The surface that this antibody Fv covered on ADP-ribosylation/crystallin J1, a protein from Streptomycetaceae, was rich in proline and alanine. It comprised two short helical stretches with their adjoining loops, some aromatic residues in and beside the strands, and the tail at the end of the chain.

The target sequence, possibly a single domain of the protein, was: MNPIVRIVEGRVLLPTGAWEVLPDVHRDIRGHDFYPPFPDLAGIPALGSTASVPPPARTLHIHYSIPAEQFDWYVAELDPATGQAFGWLRAGGPYGEWGDFILGELEAFVRTADGRHRGQPEAPQLIQRDTSFKAAPAALCLPAPTI

The starting VH and VL sequences were: VH: EVQLQESGPSLVKPSQTLSLTCSVTGDVYYYDEWSWIRKFPGNKLEYMGYIDYDGDTYYHPSLKSRISITRDTSKNQYYLQLNSVTTEDTATYYCASEWSDVWGAGTTVTVSS VL: DIVLTQSPATLSVTPGDSVSLSCRASQSIKDHLHWYQQKSHESPRLLIKYGDYRASGIPSRFSGSGSGTDFTLSINSVETEDFGMYFCQQLSKYPETFGGGTKLEIK

Structure prediction before any mutation:
Amino acid sequence: MNPIVRIVEGRVLLPTGAWEVLPDVHRDIRGHDFYPPFPDLAGIPALGSTASVPPPARTLHIHYSIPAEQFDWYVAELDPATGQAFGWLRAGGPYGEWGDFILGELEAFVRTADGRHRGQPEAPQLIQRDTSFKAAPAALCLPAPTI
Amino acid sequence: EVQLQESGPSLVKPSQTLSLTCSVTGDVYYYDEWSWIRKFPGNKLEYMGYIDYDGDTYYHPSLKSRISITRDTSKNQYYLQLNSVTTEDTATYYCASEWSDVWGAGTTVTVSS
Amino acid sequence: DIVLTQSPATLSVTPGDSVSLSCRASQSIKDHLHWYQQKSHESPRLLIKYGDYRASGIPSRFSGSGSGTDFTLSINSVETEDFGMYFCQQLSKYPETFGGGTKLEIK
Repeated sequence: MNPIVRIVEGRVLLPTGAWEVLPDVHRDIRGHDFYPPFPDLAGIPALGSTASVPPPARTLHIHYSIPAEQFDWYVAELDPATGQAFGWLRAGGPYGEWGDFILGELEAFVRTADGRHRGQPEAPQLIQRDTSFKAAPAALCLPAPTI
Repeated sequence: EVQLQESGPSLVKPSQTLSLTCSVTGDVYYYDEWSWIRKFPGNKLEYMGYIDYDGDTYYHPSLKSRISITRDTSKNQYYLQLNSVTTEDTATYYCASEWSDVWGAGTTVTVSS
Repeated sequence: DIVLTQSPATLSVTPGDSVSLSCRASQSIKDHLHWYQQKSHESPRLLIKYGDYRASGIPSRFSGSGSGTDFTLSINSVETEDFGMYFCQQLSKYPETFGGGTKLEIK
């Protein structure tokens, strides 16, 4: 049974035939939709489907980040039924790697002020979608640290 | 900027193994991939394969039985071996960075008795 | 394998002429095509990457266009240093493949 995911007006059709509203837990604080519009989301290749594509030429479809923090997630492949993605990511350093991550975990991520701001709390840090990002080959959009 | 240079013998006898070295200097992407490409007489180009930063390889299916690409990351060198060569392997051999699209100057290898 | 067919095989022109070189892919490669210039006994020089992005240091007289299966390299006002071979490379999937080349030569 192949899962089929359809997104209509912020809802997804599960393999079970049930409709669900896409979660967007922190939408109000983030100030934009965490998930891209349906046509962009539906066009993302399935997991494993870009294995024969040279990595520099692999198309990246979504960019998530904590701005100015060298936390970046670029989505190359997606299983919309589970939110599992394959792409390029880095977590707190200049170097990144190809790997798996789960969009729902990025959506739910919250990093509060570092504790020393409890008397004067900073706004929570959320993972942001780069709403101006356009799908592009990895070589044209990934950070390029050298050694 | 990155620079690549191929080195090795210019003449190899049929049935022997062709061994070439790609030496890389300059700024290198952490996750780069290093490929070998050859140009035959008559200007036809053939992608031979790559080795990536994790040491994983890809080989063109027509060469898979006789090609080996290896590396020594401490020397920043990448190696091509092509076994059981014939005169049809006479070509100019290039190494290249997949992420920067920079090629070496090439080394011409003639396979002849 | 994805076949790239370049045309014409040879262009004979006078410096100052403008030319267009064609590369056609046997299946869609989206925008995953590079153009190279190669002069005798030199390394290939990247001109255009991913269909239409000019590589660093390449003069503005070079431009790329096209997507899918049909790609064009344009040289506006050919200079004497531009004569040589031009070839395309697809990077849509392994094995990467190359066109047969177009020789740009002085009339």

Every structure and every change in binding described here came from computation, not measurement. Residues are numbered sequentially along each chain, without an antibody numbering scheme; binder residues carry the prefix VH or VL, and target residues carry none. Each step made one substitution in the incumbent, the best design up to that point.

In the starting model, VH CDR-H1 ran along the target's tail, where VH V28 formed a backbone-to-backbone hydrogen bond with I147. VH W99 in CDR-H3 lay among P55, P56, W98, A138, A139 and L142. The VL loops covered much of the stretch from S52 to A57, together with P137, A139 and L140.

The first step, VL H32K in CDR-L1, was predicted to bind far more weakly than the starting design. The histidine had rested against A57 of the target and hydrogen-bonded to its backbone, whereas the lysine variant could not be placed on the target with confidence. Lysine can also donate hydrogen bonds, but it is long, flexible and charged, and probably made a poor stand-in for a compact ring.

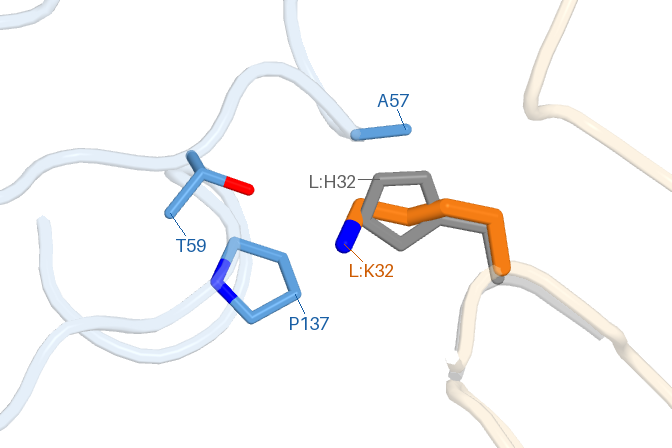
VL H32K is laid onto the incumbent's pose near A57, T59 and P137, with the old side chain in gray, the new one in orange and target residues in blue. Here and below, any dashes link polar atoms that lie close in one sampled model; the discussion ignores those that don't recur across predictions.

With VL Y94N in CDR-L3, the Fv was predicted to bind much worse. The tyrosine had lain against P54 and P55 while its backbone hydrogen-bonded to that of S52. No reliable arrangement emerged for the variant. Aromatic rings stack well on prolines, and a small polar amide presumably offered too little surface to do the same.

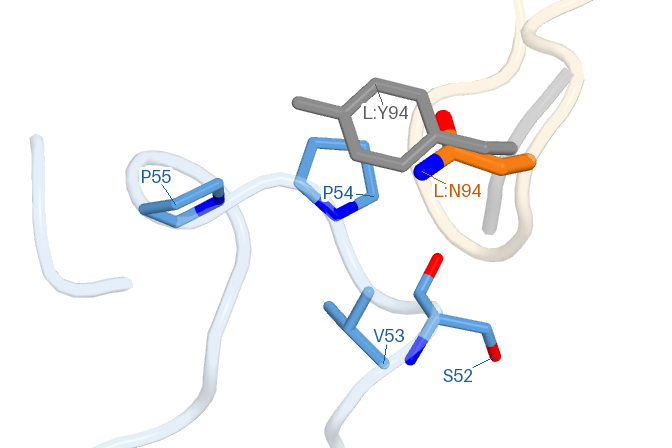
VL Y94N is superimposed on the incumbent's pose beside target residues S52, V53, P54 and P55.

Leucine at the same position, VL Y94L, was also predicted to bind far more weakly. It kept a nonpolar side chain where the tyrosine had met P54 and P55, yet the modelled complex was uncertain. Hydrophobicity alone therefore seemed insufficient, perhaps because a branched side chain lacks the reach and flat face of a ring.

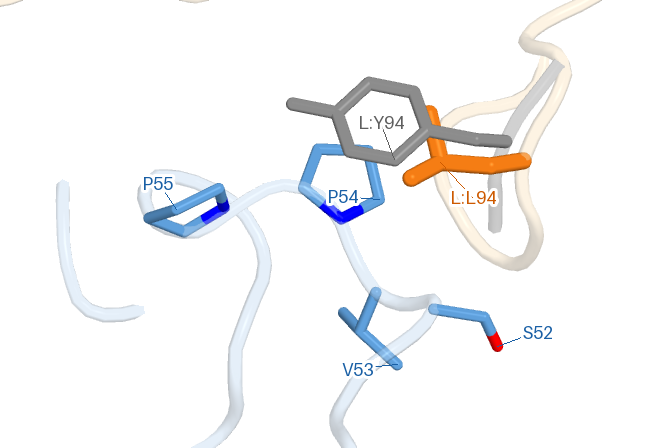
VL Y94L is overlaid on the incumbent's pose next to target residues S52 through P55.

VL D31M, in CDR-L1, gave a design predicted to bind much worse. The aspartate had only grazed P137, and the methionine variant had no dependable placement, so the contacts did not explain a loss this large. The aspartate may have mattered for the shape or solvation of its own loop.

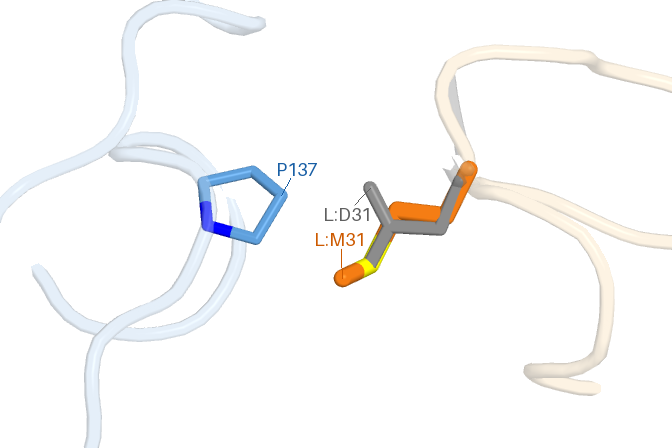
VL D31M is shown with target residue P137.

In CDR-H3, VH E98L was predicted to bind worse than the incumbent. The glutamate had made just a glancing contact with P56, and how the leucine variant sat on the target remained unclear. Leucine might seem a natural partner for proline, but a residue so marginal to the interface could instead have been supporting the loop that carried VH W99.

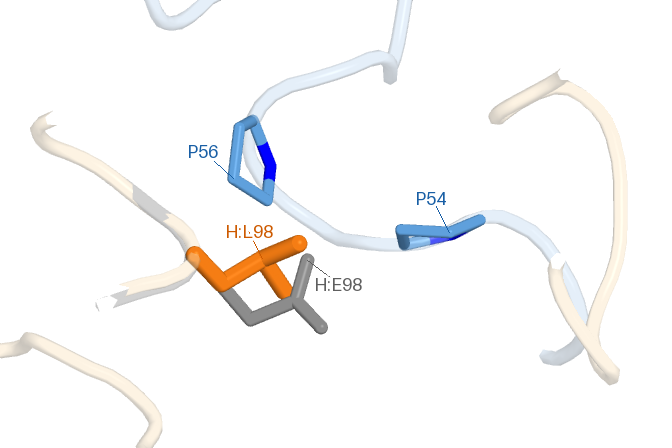
VH E98L appears alongside target residues P54 and P56.

The design carrying VH Y30I in CDR-H1 was predicted to bind more weakly. The tyrosine had touched both Y95 and I147, linking a target loop with the end of the tail. The variant yielded no trustworthy complex, although isoleucine was plausibly too short to span that gap and could offer Y95 no aromatic partner.

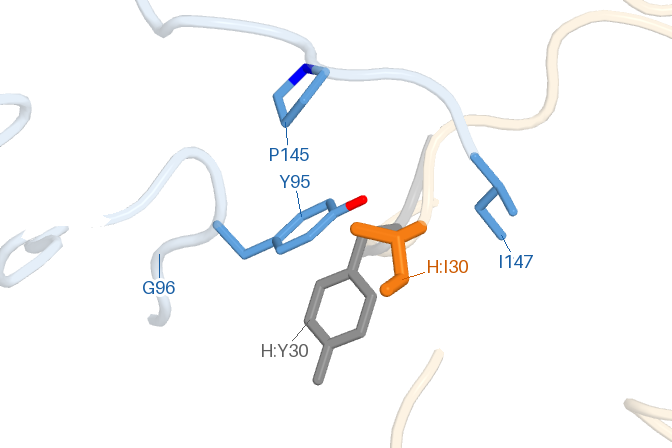
VH Y30I is drawn with target residues Y95, G96, P145 and I147.

VH G26S, at the start of CDR-H1, was predicted to bind far worse. The glycine had made no consistent contact with the target, and the serine variant's position was uncertain, leaving no explanation in the contacts. Glycine can adopt backbone angles that strain other residues, so one possibility was a distortion of the loop that followed the target's tail.

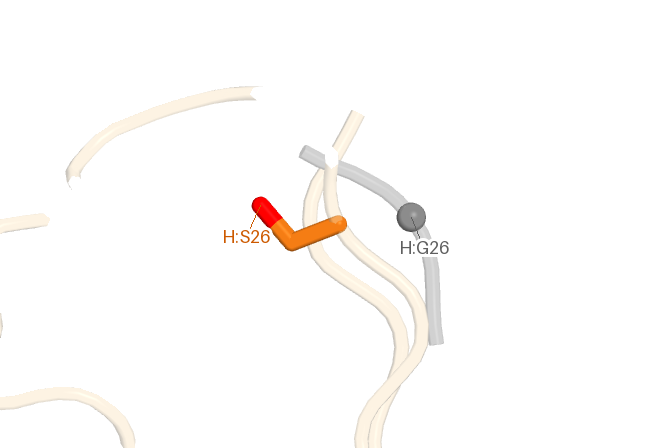
VH G26S is shown with no target residue near enough to be drawn.

After VL Y53D in CDR-L2, the Fv was predicted to bind much more weakly. The tyrosine had leaned on L140, a helical target residue also contacted by VL K49 and VL Y50. The variant gave no convincing model of the complex. Aspartate probably removed nonpolar cover from the leucine and put a charge where shedding water would be costly.

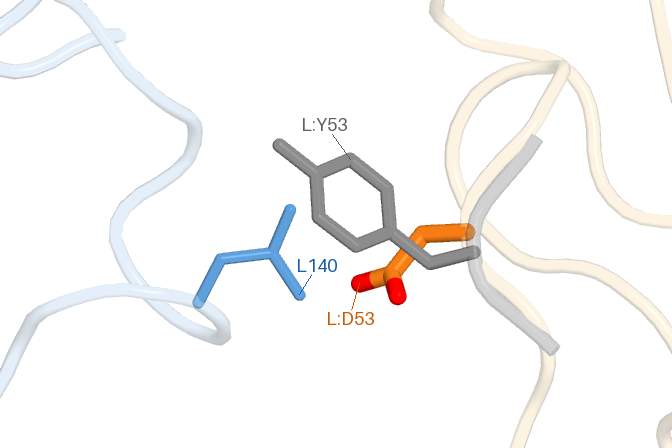
VL Y53D is laid onto the incumbent's pose beside target residue L140.

VL E96L in CDR-L3 was predicted to bind far worse. The glutamate had sat against P54, while the leucine variant's contacts could not be established. A glutamate can pack through its methylene groups and leave its charged tip to water or neighbouring residues, an arrangement that a branched, wholly nonpolar side chain may have been unable to copy.

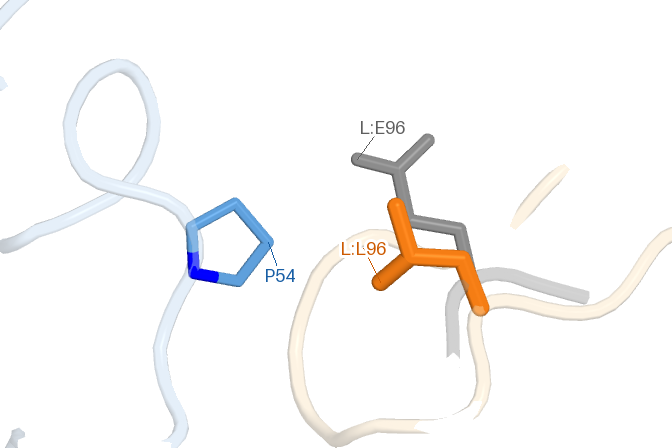
VL E96L is superimposed on the incumbent's pose with target residue P54.

The next substitution, VL Y94S, was predicted to bind much more weakly than the starting design, which was still the incumbent. Serine had little with which to replace the ring on P54 and P55, and no well-defined complex resulted. Asparagine, leucine and serine all retained the backbone groups needed to bond with S52, which pointed to the tyrosine side chain as the missing ingredient.

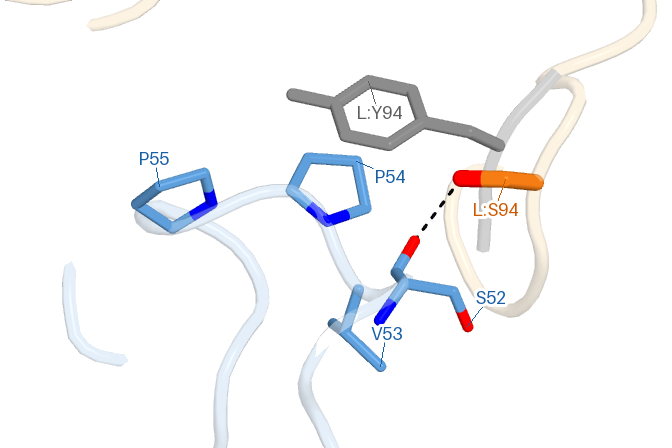
VL Y94S is shown near target residues S52, V53, P54 and P55.

VH Y31M in CDR-H1 was predicted to bind better, and the variant became the incumbent. The tyrosine had hydrogen-bonded to the backbone of P143; methionine gave up that bond and settled against W88 and W98 in the target's strands. Its neighbour VH Y30 also gained contact with G96 and P145, and a hydrogen bond to the G96 backbone. A flexible, sulfur-containing side chain suits tryptophan rings, so the gain probably reflected both this packing and a better seating of the surrounding loop.

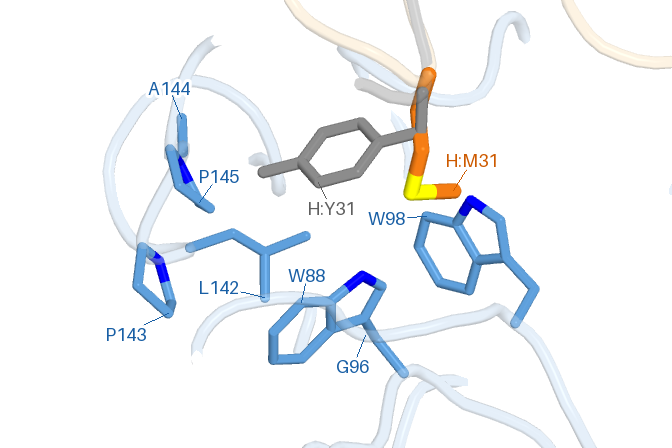
VH Y31M is drawn among target residues W88, G96, W98 and L142 through P145.

Tried on this new incumbent, VL Y94N was predicted to bind worse. Here tyrosine and asparagine alike touched P54 and made the backbone hydrogen bond with S52, so the contacts did not account for the difference. The smaller amide may simply have covered the proline less fully.

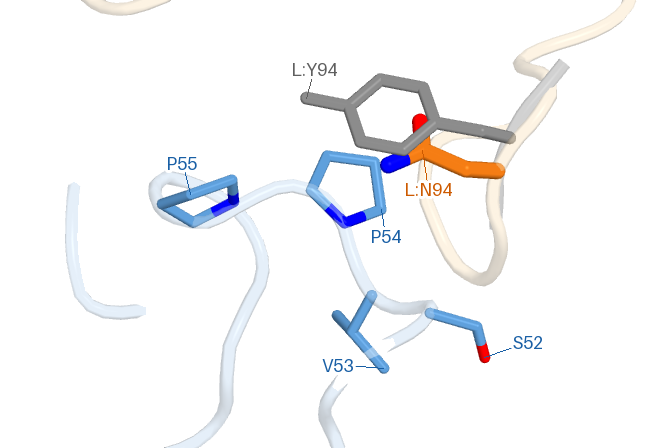
VL Y94N appears with target residues S52 through P55.

Adding VH E33M in CDR-H1 produced a design predicted to bind more tightly, and it was carried forward with VH Y31M as the new incumbent. Both glutamate and methionine lay against P55, so the partner stayed the same while the chemistry changed. A proline ring offers a carboxylate nothing to pair with, and methionine likely supplied similar reach at a lower cost of burial. The earlier losses with leucine at VH E98 and VL E96 cautioned against extending that reasoning to every glutamate near a proline.

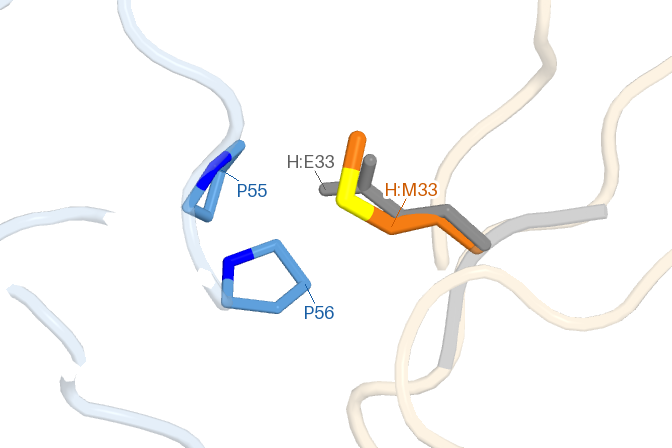
VH E33M is shown beside target residues P55 and P56.

With both methionines in place, VL Y94N was predicted to bind far more weakly. The incumbent's tyrosine had stretched across V53, P54 and P55, whereas asparagine kept only P54 and the backbone bond to S52. Elsewhere, VH Y29 gained a hydrogen bond to the P143 backbone and VH M33 reached P56, but these additions evidently did not compensate. The lost packing supported the idea that this site needed a broad ring.

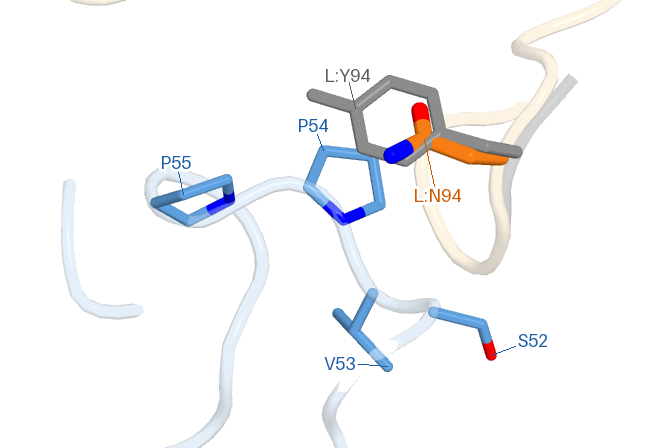
VL Y94N is pictured against target residues S52, V53, P54 and P55.

VH Y29F in CDR-H1 was predicted to bind about as well as the incumbent, and was not adopted. Tyrosine had contacted A144 and P145, and phenylalanine retained only A144. Neither the hydroxyl group nor this residue's contact with P145 appeared to contribute much.

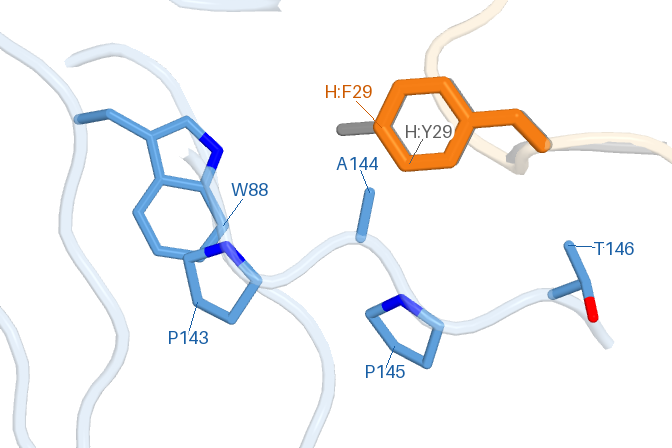
VH Y29F is drawn with target residues W88 and P143 through T146.

VH M31Y, which restored the original tyrosine while keeping VH M33, was predicted to bind much worse. The methionine had nestled against W88, E97 and W98, and without it the Fv could no longer be positioned reliably. The reversal suggested that VH M33 could not make up for losing VH M31, perhaps because a rigid ring could not adapt to the tryptophans as methionine did.

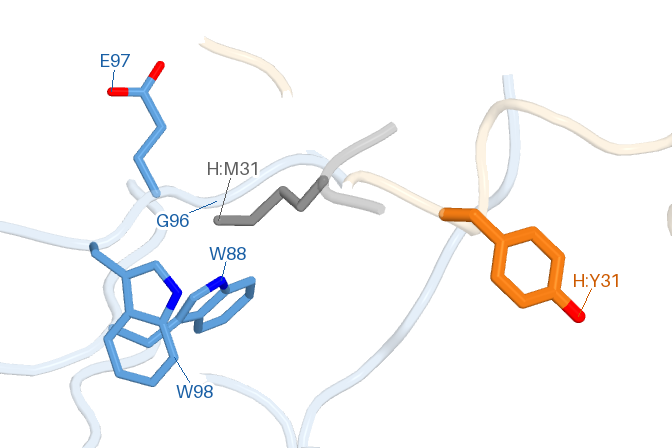
VH M31Y is overlaid on the incumbent's pose near target residues W88, G96, E97 and W98.

The best design overall carried VH Y31M and VH E33M, with VL unchanged. It was predicted to bind far better than the starting design, although confidence in its modelled interface was only moderate.

Its sequences were: VH: EVQLQESGPSLVKPSQTLSLTCSVTGDVYYMDMWSWIRKFPGNKLEYMGYIDYDGDTYYHPSLKSRISITRDTSKNQYYLQLNSVTTEDTATYYCASEWSDVWGAGTTVTVSS VL: DIVLTQSPATLSVTPGDSVSLSCRASQSIKDHLHWYQQKSHESPRLLIKYGDYRASGIPSRFSGSGSGTDFTLSINSVETEDFGMYFCQQLSKYPETFGGGTKLEIK

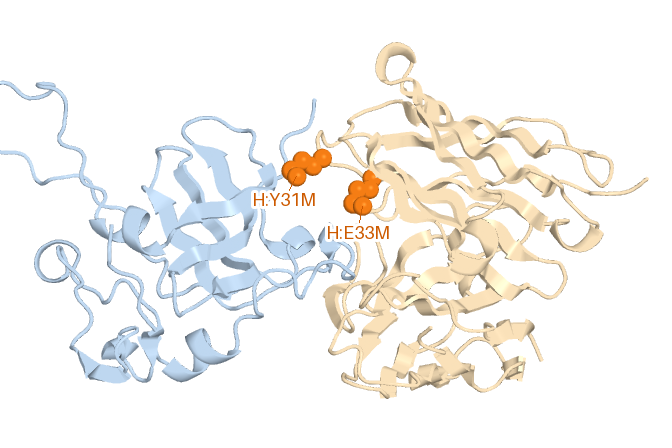
The whole final complex is shown with the target in pale blue, the binder in pale orange and the side chains introduced by VH Y31M and VH E33M as orange spheres.

Taken together, the predictions favored a binder that covered this target's prolines and tryptophans with aromatic or flexible nonpolar side chains and directed its hydrogen bonds at the target's backbone. Methionine was preferred at VH 31, against W88 and W98, and at VH 33, against P55. Tyrosine beat the alternatives tried at VL 94 over V53 to P55, at VH 30 between Y95 and the tail, and at VL 53 on L140, while either tyrosine or phenylalanine served at VH 29. VH W99 and VL Y50 made broad contacts in the models, but were never varied.

The predictions argued against smaller or nonaromatic replacements for VL Y94, VL Y53 and VH Y30, and against lysine in place of VL H32 at the A57 backbone. They also favored keeping VH G26, VH E98, VL D31 and VL E96, even though these touched the target little or not at all. Trading an acid for a nonpolar side chain improved predicted binding only at VH 33, so added hydrophobicity had to suit its particular site.